The target is a polyketide cyclase/dehydrase/lipid transport protein from Bacteroidota, or possibly one domain of it.

Target sequence: MKFTCAIDINAPINYVSELFKNPEYLKYHQDGFISKEHLSGTVGSKAAKSKLTYKRLELIETIITNNLPDEFMALYEHKHTTNTMKVNFEALSDTKTKYISEIEYTAFNGFLINVLVKLFPSMFKKQVYKWMQNFKTFCESKYSEQH

Starting nanobody: QVQLVESGGGLVQAGGSLRLSCAASGRTFSKYAMGWFRQAPGKEREIVGAISPSGDSTYYADSVRGRVTISRDYAQNTVYLQMNSLKPEDTAVYYCAAFYIGERNFWEVDEVIIYWGQGTQVTVSS

Here is the predicted structure of the unmutated complex.
């Protein structure tokens, strides 16, 4: 299952990219975020692994590409799902950024999750879009406070 | 809470047809996804198929695909399993199930409570 989400952010591309890179800001735009723990590799580089912990969710992130603002790509592993996320930022103007996320789910583990995928196909895209909107709101709010 | 009562089981010859019914209690029937499961002797309980709360989406296990149809009647609070071209390997206790996904995310799937009926026996003779 593969899909793309895109939104516009009213902030400069380098500002948006720096907010995306910094794990200290995850708690402000990712619901239930608790911590990001480095596990192996060089922080921020290809093959780096991190454990992301949320109130009801735990993920292992493996970085595939980190060339932000142009491209970030990582593998995310969860008990029930495996997916890739590819993020691209594009400057629309000096103060406006296009945020593009391409998601591919490659595995679903468990009988109920496989039923849910068939019965509720929009559930995954809606969740990604919600988190992208939260990041947009955070970026725009923080940018307007500083400028 | 929901209570589920299955009916329509029995003995049928191979190649025959049978319609199972599941009566659900309560005015919240339309909020539940509904499913049919089966358990043959000495085997794990397995899904047969499921239908979304709205009825717009269905799922069928590969073992029964093309031979079964799930439908639901919101006026009667009932879900049906129409089974055709029955085989001896379809012999099992068939269970109706209800589950409420609501506004949960996929990672919360282990927190979904499944409400089960008591089951109805289907026996397919050769």
């Amino acid at each position: 299952m593969k899909f793309t989400c895109a939104i516009d952010i009213n902030a400069p591309i380098n500002y948006v990219s720096e907010l995306f890179k910094n794990p200290e800001y995850l708690k402000y735009h990712q619901d239930g975020f608790i911590s990001k723990e480095h596990l192996s590799g060089t922080v921020g580089s290809k093959a780096a692994k991190s454990k992301l912990t949320y109130k009801r969710l735990e993920l292992i992130e493996t970085i595939i590409t980190n060339n932000l603002p142009d491209e970030f790509m990582a593998l995310y592993e969860h008990k029930h799902t495996t997916n890739t996320m590819k993020v691209n930022f594009e400057a629309l103007s000096d103060t406006k950024t296009k945020y593009i996320s391409e998601i591919e789910y490659t595995a679903f583990n468990g009988f109920l999750i496989n039923v849910l995928v068939k019965l509720f196909p929009s559930m995954f895209k809606k969740q990604v879009y919600k988190w992208m909107q939260n990041f947009k709101t955070f970026c725009e709010s923080k940018y307007s406070e500083q400028h | 809470q929901v209570q589920l009562v299955e009916s329509g089981g029995g003995l049928v010859q191979a190649g025959g047809s049978l319609r199972l019914s599941c009566a659900a209690s309560g005015r919240t029937f339309s909020k539940y996804a509904m499913g049919w499961f089966r358990q043959a002797p000495g085997k794990e309980r397995e899904i047969v198929g499921a239908i979304s709360p709205s009825g717009d989406s269905t799922y069928y296990a590969d073992s029964v695909r093309g031979r079964v149809t799930i439908s639901r009647d919101y006026a009667q609070n009932t879900v049906y399993l129409q089974m055709n071209s029955l085989k001896p390997e379809d012999t099992a206790v068939y269970y109706c199930a209800a589950f409420y996904i609501g506004e949960r995310n996929f990672w919360e799937v282990d927190e979904v409570i499944i409400y089960w009926g008591q089951g109805t026996q289907v026996t397919v003779s050769s």

The site centers on a hydrophobic, mostly helical stretch of the target that includes F111, L112, I113, V115, L116, L119, F120 and F124. Beside it lies a more polar edge, formed by target R56, H78, K79 and H80. The nanobody meets the site mainly through CDR2 and CDR3, with help from its framework.

Residues are numbered sequentially along each chain, not by an antibody scheme, and every edit is to the binder. The structures here are computed models, so read every effect on binding as a prediction rather than a measurement.

## Round 1: F106W/D110E

With F106W/D110E in CDR3, predicted binding is improved over the starting design. The larger tryptophan keeps the phenylalanine's contacts with target T81, I113 and F124 and also reaches target H78, which binder W107 gives up. Glutamate at 110 preserves the salt bridge to target K79 and the hydrogen bond to target H80.

The bigger ring may fill its space better, though either edit could be responsible. Both carry forward into the baseline, the best design so far.

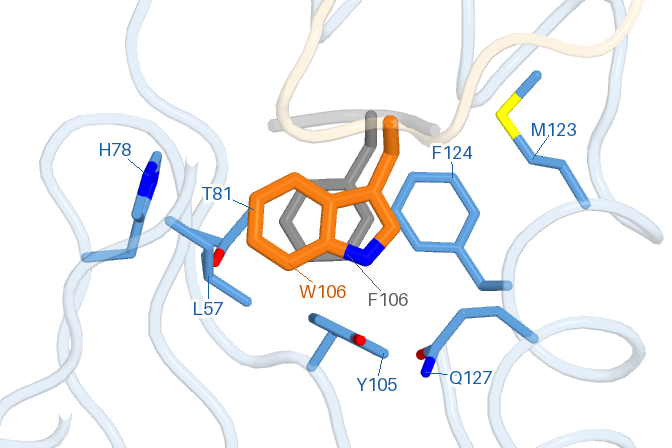
F106W, with the old side chain in gray, the new one in orange, and target residues including H78, T81 and F124 in blue. In every panel, a dashed line is a polar contact in that particular model; the text counts only contacts that most of the models share.

## Round 2: I101V

I101V leaves predicted binding essentially unchanged. Valine is one carbon smaller than isoleucine, yet this CDR3 residue still rests against target L116 and F120, so the extra carbon seems dispensable. The baseline keeps I101.

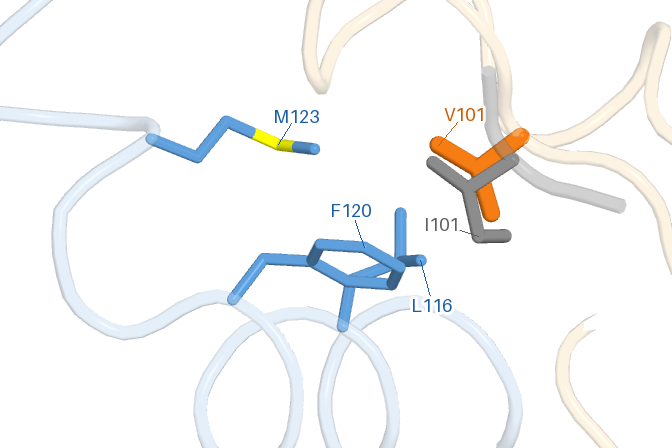
I101V beside target L116, F120 and M123.

## Round 3: A33S/R104G

After A33S/R104G, predicted binding is sharply reduced. In CDR1, serine only grazes target L119 and F120, as alanine does. In CDR3, glycine loses the arginine's faint contact with target M123, while binder S52 and W106 actually gain contacts.

These shifts do not explain the drop. A hydroxyl near hydrophobic side chains or a looser loop might be the cost. Neither edit is kept.

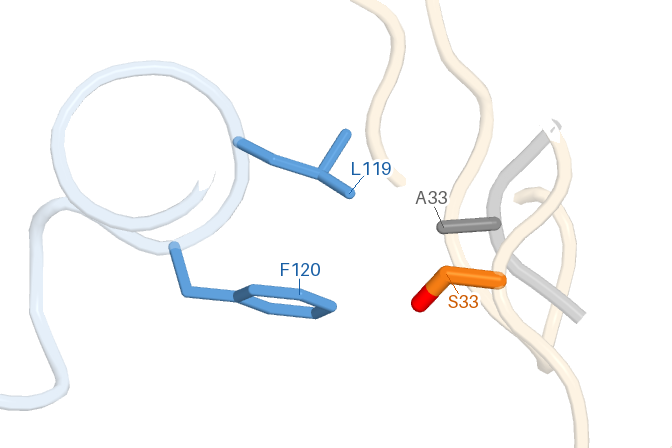
A33S next to target L119 and F120.

## Round 4: P53L/Y59G

Predicted binding is greatly reduced by the CDR2 pair P53L/Y59G. In the baseline, binder P53 lies against target F120 and binder Y59 against target K118. The variant cannot be placed reliably on the target, so its contacts are unknown. Losing a rigid proline and a broad aromatic ring could cost the loop both shape and contact surface. The baseline stands.

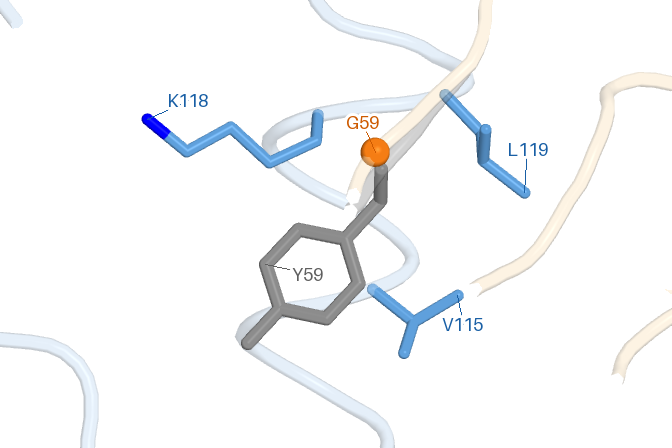
Y59G overlaid on the baseline pose, with target V115, K118 and L119.

## Round 5: T58N

With T58N, predicted binding is about the same. Threonine at this CDR2 position only brushes target L119, and asparagine brushes target K118 and L119. Binder E111 gains a contact with target R56, to no evident benefit. Exchanging small polar residues at the fringe appears to matter little, and T58 stays.

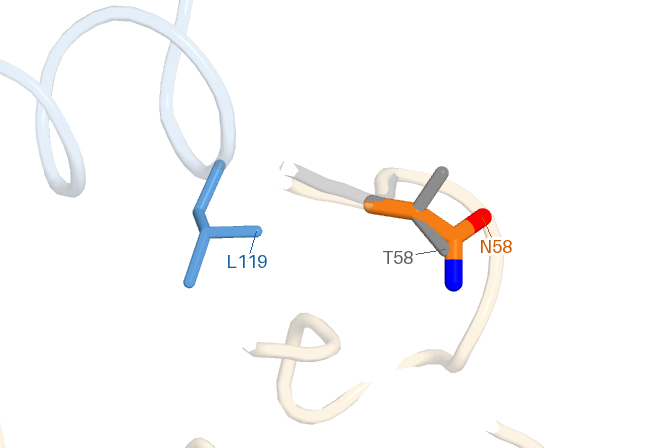
T58N near target L119.

## Round 6: Y59L/E108V

Y59L/E108V strongly reduces predicted binding. The edits remove the CDR2 ring that meets target K118 and the CDR3 carboxylate that forms a salt bridge with target R56. No dependable bound model emerges to show what replaces them. Leucine lacks tyrosine's flat face and valine cannot pair with a charge, so either could hurt. Both are discarded.

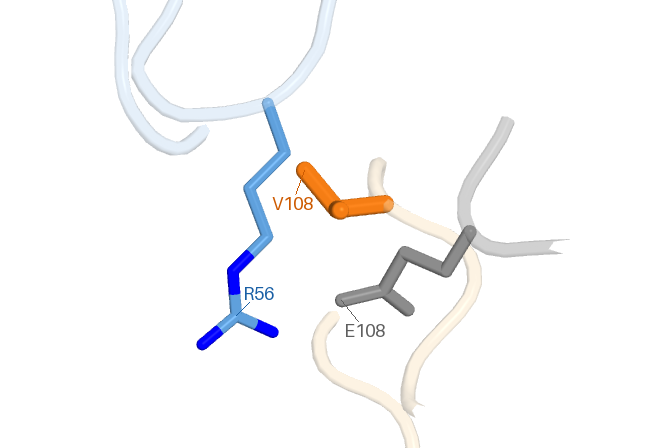
E108V superimposed on the baseline pose, beside target R56.

## Round 7: S57G/W106Y

For S57G/W106Y, predicted binding is much reduced. Baseline S57 contacts target L119, while baseline W106 sits among target H78, T81, I113 and F124. The variant's placement is too uncertain for comparison. Both phenylalanine and tryptophan fit at binder position 106, so tyrosine's hydroxyl may be unwelcome there, but glycine could also be loosening CDR2. The baseline is retained.

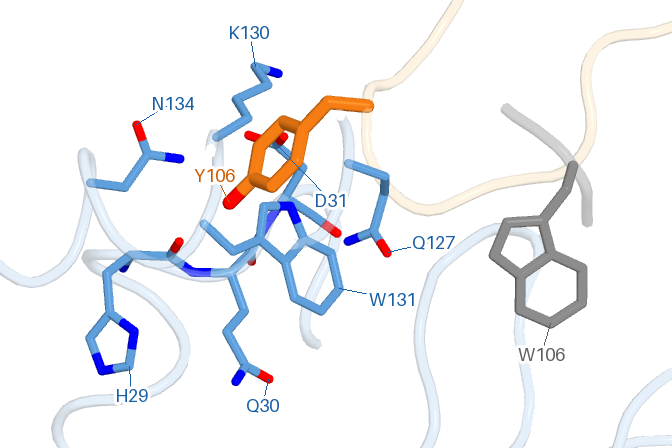
W106Y laid onto the baseline pose, with target residues including Q30, Q127, K130 and W131.

## Round 8: I101V/I114D

Predicted binding is improved by I101V/I114D, both in CDR3. Binder residue 101 keeps target F120 and trades target L116 for M123. Binder residue 114 has no stable target contact before or after. Elsewhere, binder S57 and T58 gain hydrogen bonds to target K118, and binder I47 meets target V115. Binder F99 eases off that same valine, and binder E108 loses its salt bridge to target R56.

Because I101V alone is neutral on the same baseline, the gain probably comes from I114D or from the combination. Aspartate might act indirectly, through the shape of the loop. Both edits join the baseline.

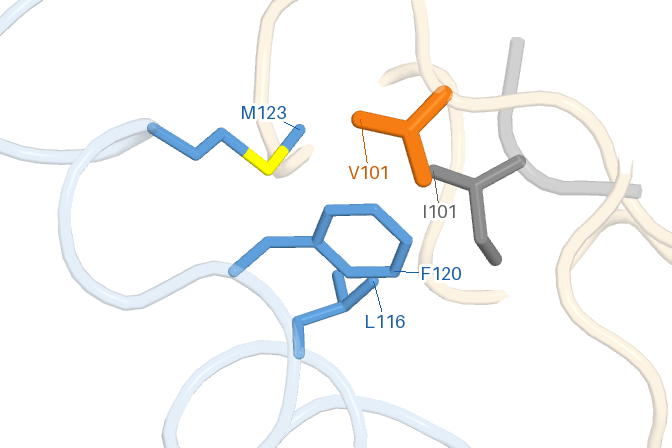
I101V among target L116, F120 and M123.

## Round 9: V101I/I113H

V101I/I113H leaves predicted binding heavily reduced. In the baseline, binder V101 touches target F120 and M123, and the binder's own I113 touches target L112. The variant has no trustworthy bound arrangement. Isoleucine at 101 is tolerated in earlier designs, so the likelier culprit is the polar histidine facing a target leucine, although that edit is not tested alone. Neither carries forward.

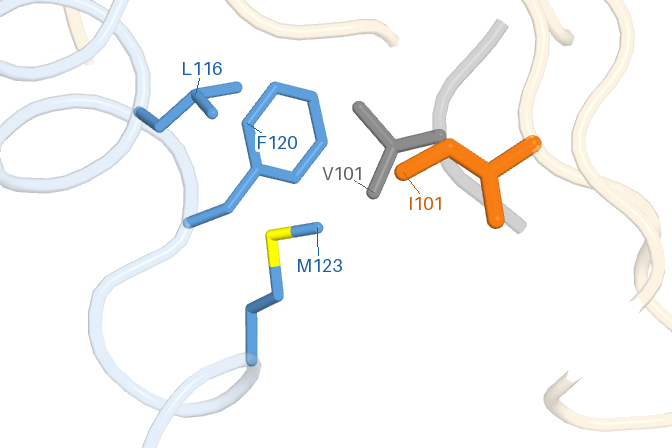
V101I overlaid on the baseline pose, with target L116, F120 and M123.

## Round 10: F99I

The single edit F99I improves predicted binding. Phenylalanine at this CDR3 position skims target V115, L116 and F120, whereas isoleucine skims only V115. Further along the loop, binder V109 leaves target M123 and settles against target H80, L112 and I113. The CDR2 hydrogen bonds to target K118 disappear.

The smaller, branched side chain may let CDR3 seat better on the hydrophobic surface, making the benefit indirect. F99I enters the baseline.

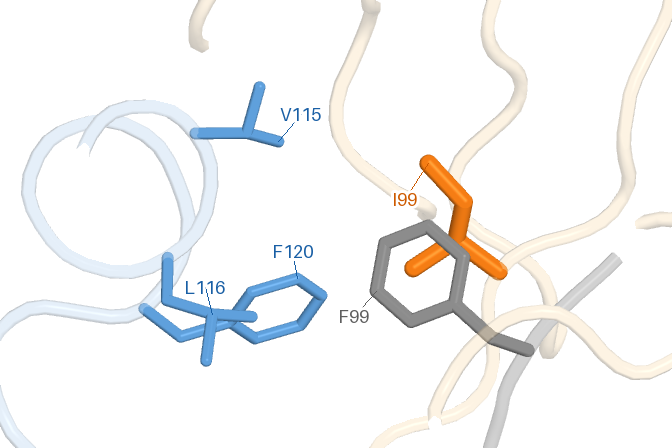
F99I with target V115, L116 and F120.

## Round 11: N105G/E110D

With N105G/E110D in CDR3, predicted binding is markedly reduced. Binder residue 105 stays peripheral, its light contacts moving from target M123 and Q127 to Q127 and W131. The shorter acid at 110 loses the salt bridge to target K79 and lies against target R56 instead.

Aspartate does form that bridge in the starting design, so length alone is not the explanation. Added flexibility from glycine may contribute. The baseline keeps N105 and E110.

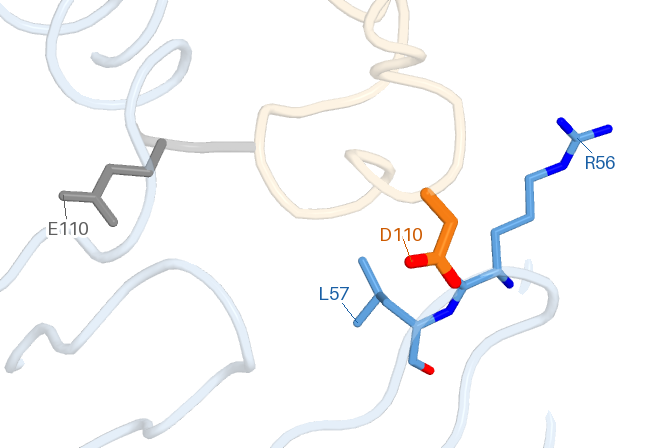
E110D near target R56 and L57, with the earlier binder laid onto the variant's pose.

## Round 12: T58A

Predicted binding is effectively unchanged by T58A. Alanine makes the same glancing contacts with target K118 and L119 as threonine. Together with T58N, this suggests that the side chain at this CDR2 position contributes little. The edit is not adopted.

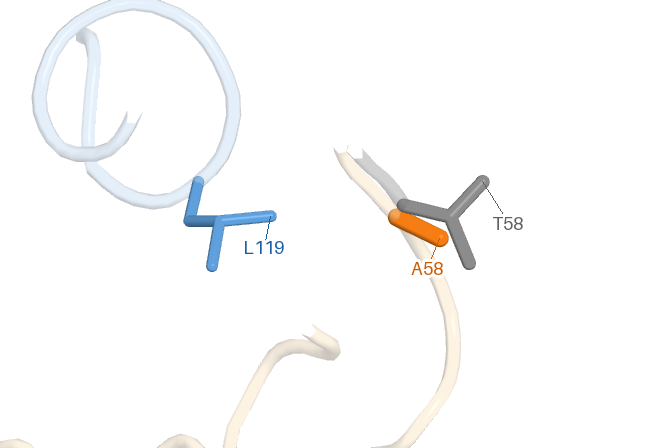
T58A beside target L119.

## Round 13: S57T/V109L

S57T/V109L reduces predicted binding by a wide margin. In CDR2, threonine keeps target L119 and adds target K118. In CDR3, leucine holds only target L116, giving up the valine's contacts with target H80, L112 and I113. The salt bridges from binder E110 and E111 to target K79 and R56 also break.

Leucine may be too long for this spot and displace the loop, though the threonine cannot be cleared of blame. Both edits are dropped.

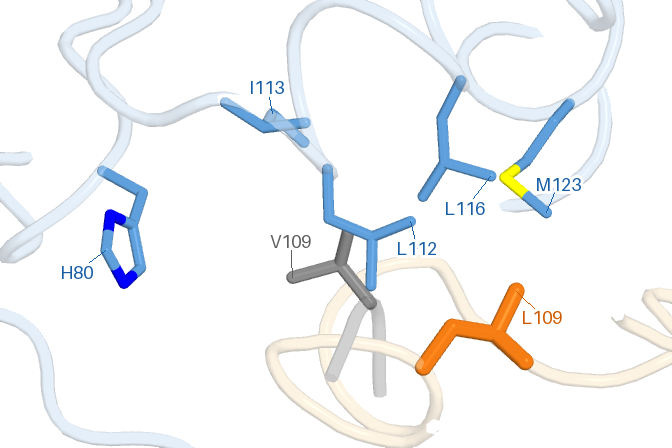
V109L among target H80, L112, I113, L116 and M123.

## Round 14: P53W/R104Y

Following P53W/R104Y, predicted binding is steeply reduced. Despite its size, tryptophan makes only slight contact with target F120, where proline sits snugly. Tyrosine at 104, like arginine, hardly reaches target M123. Binder S52 loses target L119, binder W106 loses target L57, and the salt bridge to target K79 goes too. Bulk in CDR2 may be shifting the binder as a whole. The baseline stays.

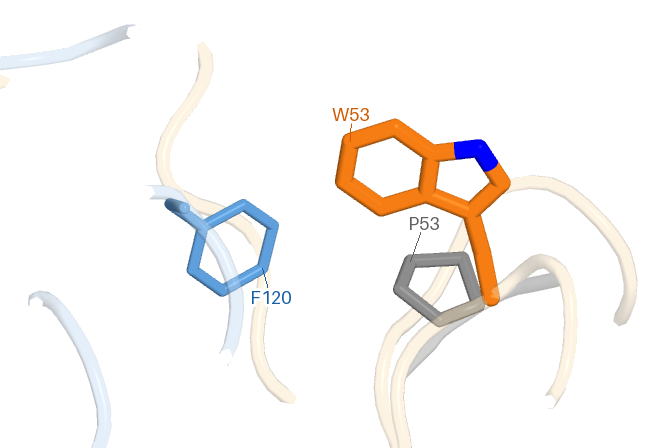
P53W next to target F120.

## Round 15: A50L/S57R

Predicted binding is greatly reduced with A50L/S57R in CDR2. Leucine firms up alanine's light contacts with target V115 and L119, and arginine keeps target L119 while reaching target P121. However, binder F37, S52 and Y59 lose contacts with target L112, L119 and N114, respectively. The larger side chains may gain their own contacts by pushing neighbors away. Neither is kept.

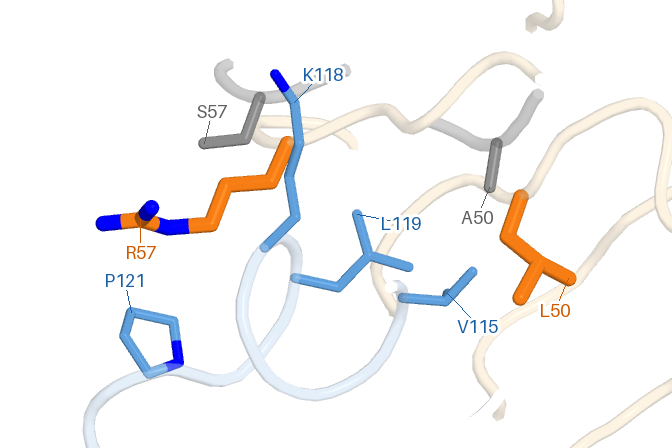
S57R and A50L with target V115, K118, L119 and P121.

## What this target wants

The best design is the baseline from round 10, carrying F99I/I101V/F106W/D110E/I114D. Its predicted binding is greatly improved over the start, and its interface is modeled with confidence.

Final sequence: QVQLVESGGGLVQAGGSLRLSCAASGRTFSKYAMGWFRQAPGKEREIVGAISPSGDSTYYADSVRGRVTISRDYAQNTVYLQMNSLKPEDTAVYYCAAIYVGERNWWEVEEVIDYWGQGTQVTVSS

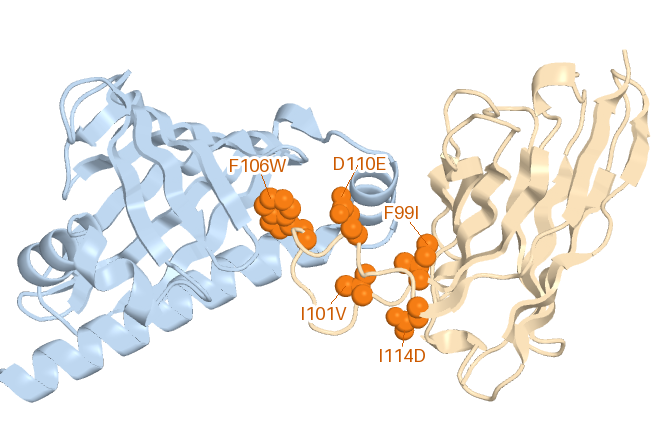
The final complex, with the target in pale blue, the binder in pale orange, and side chains that differ from the start as orange spheres.

The predictions favor large aromatics at binder positions 106 and 107. W106 nestles among target L57, H78, T81, I113, M123 and F124 and hydrogen-bonds to target Y105, while W107 covers target R56, L57, Q127 and W131. Acids at binder 110 and 111 complement target K79 and R56.

Along the hydrophobic stretch, the models favor modest aliphatic side chains at binder V101, V109 and I113, supported by framework F37 and I47. Binder A33, S52, P53 and S57 stay small around target L119 and F120, and binder Y59 lays its ring across target N114, V115 and K118. Isoleucine at binder 99, and probably aspartate at 114, help with little or no direct contact, while position 58 tolerates the small substitutions tried.

The warnings come from paired edits, so individual blame is uncertain. Still, the predictions argue against introducing glycine into the binding loops, adding bulk in CDR2 or at binder 109, replacing binder Y59, and placing polar groups against the target's hydrophobic face.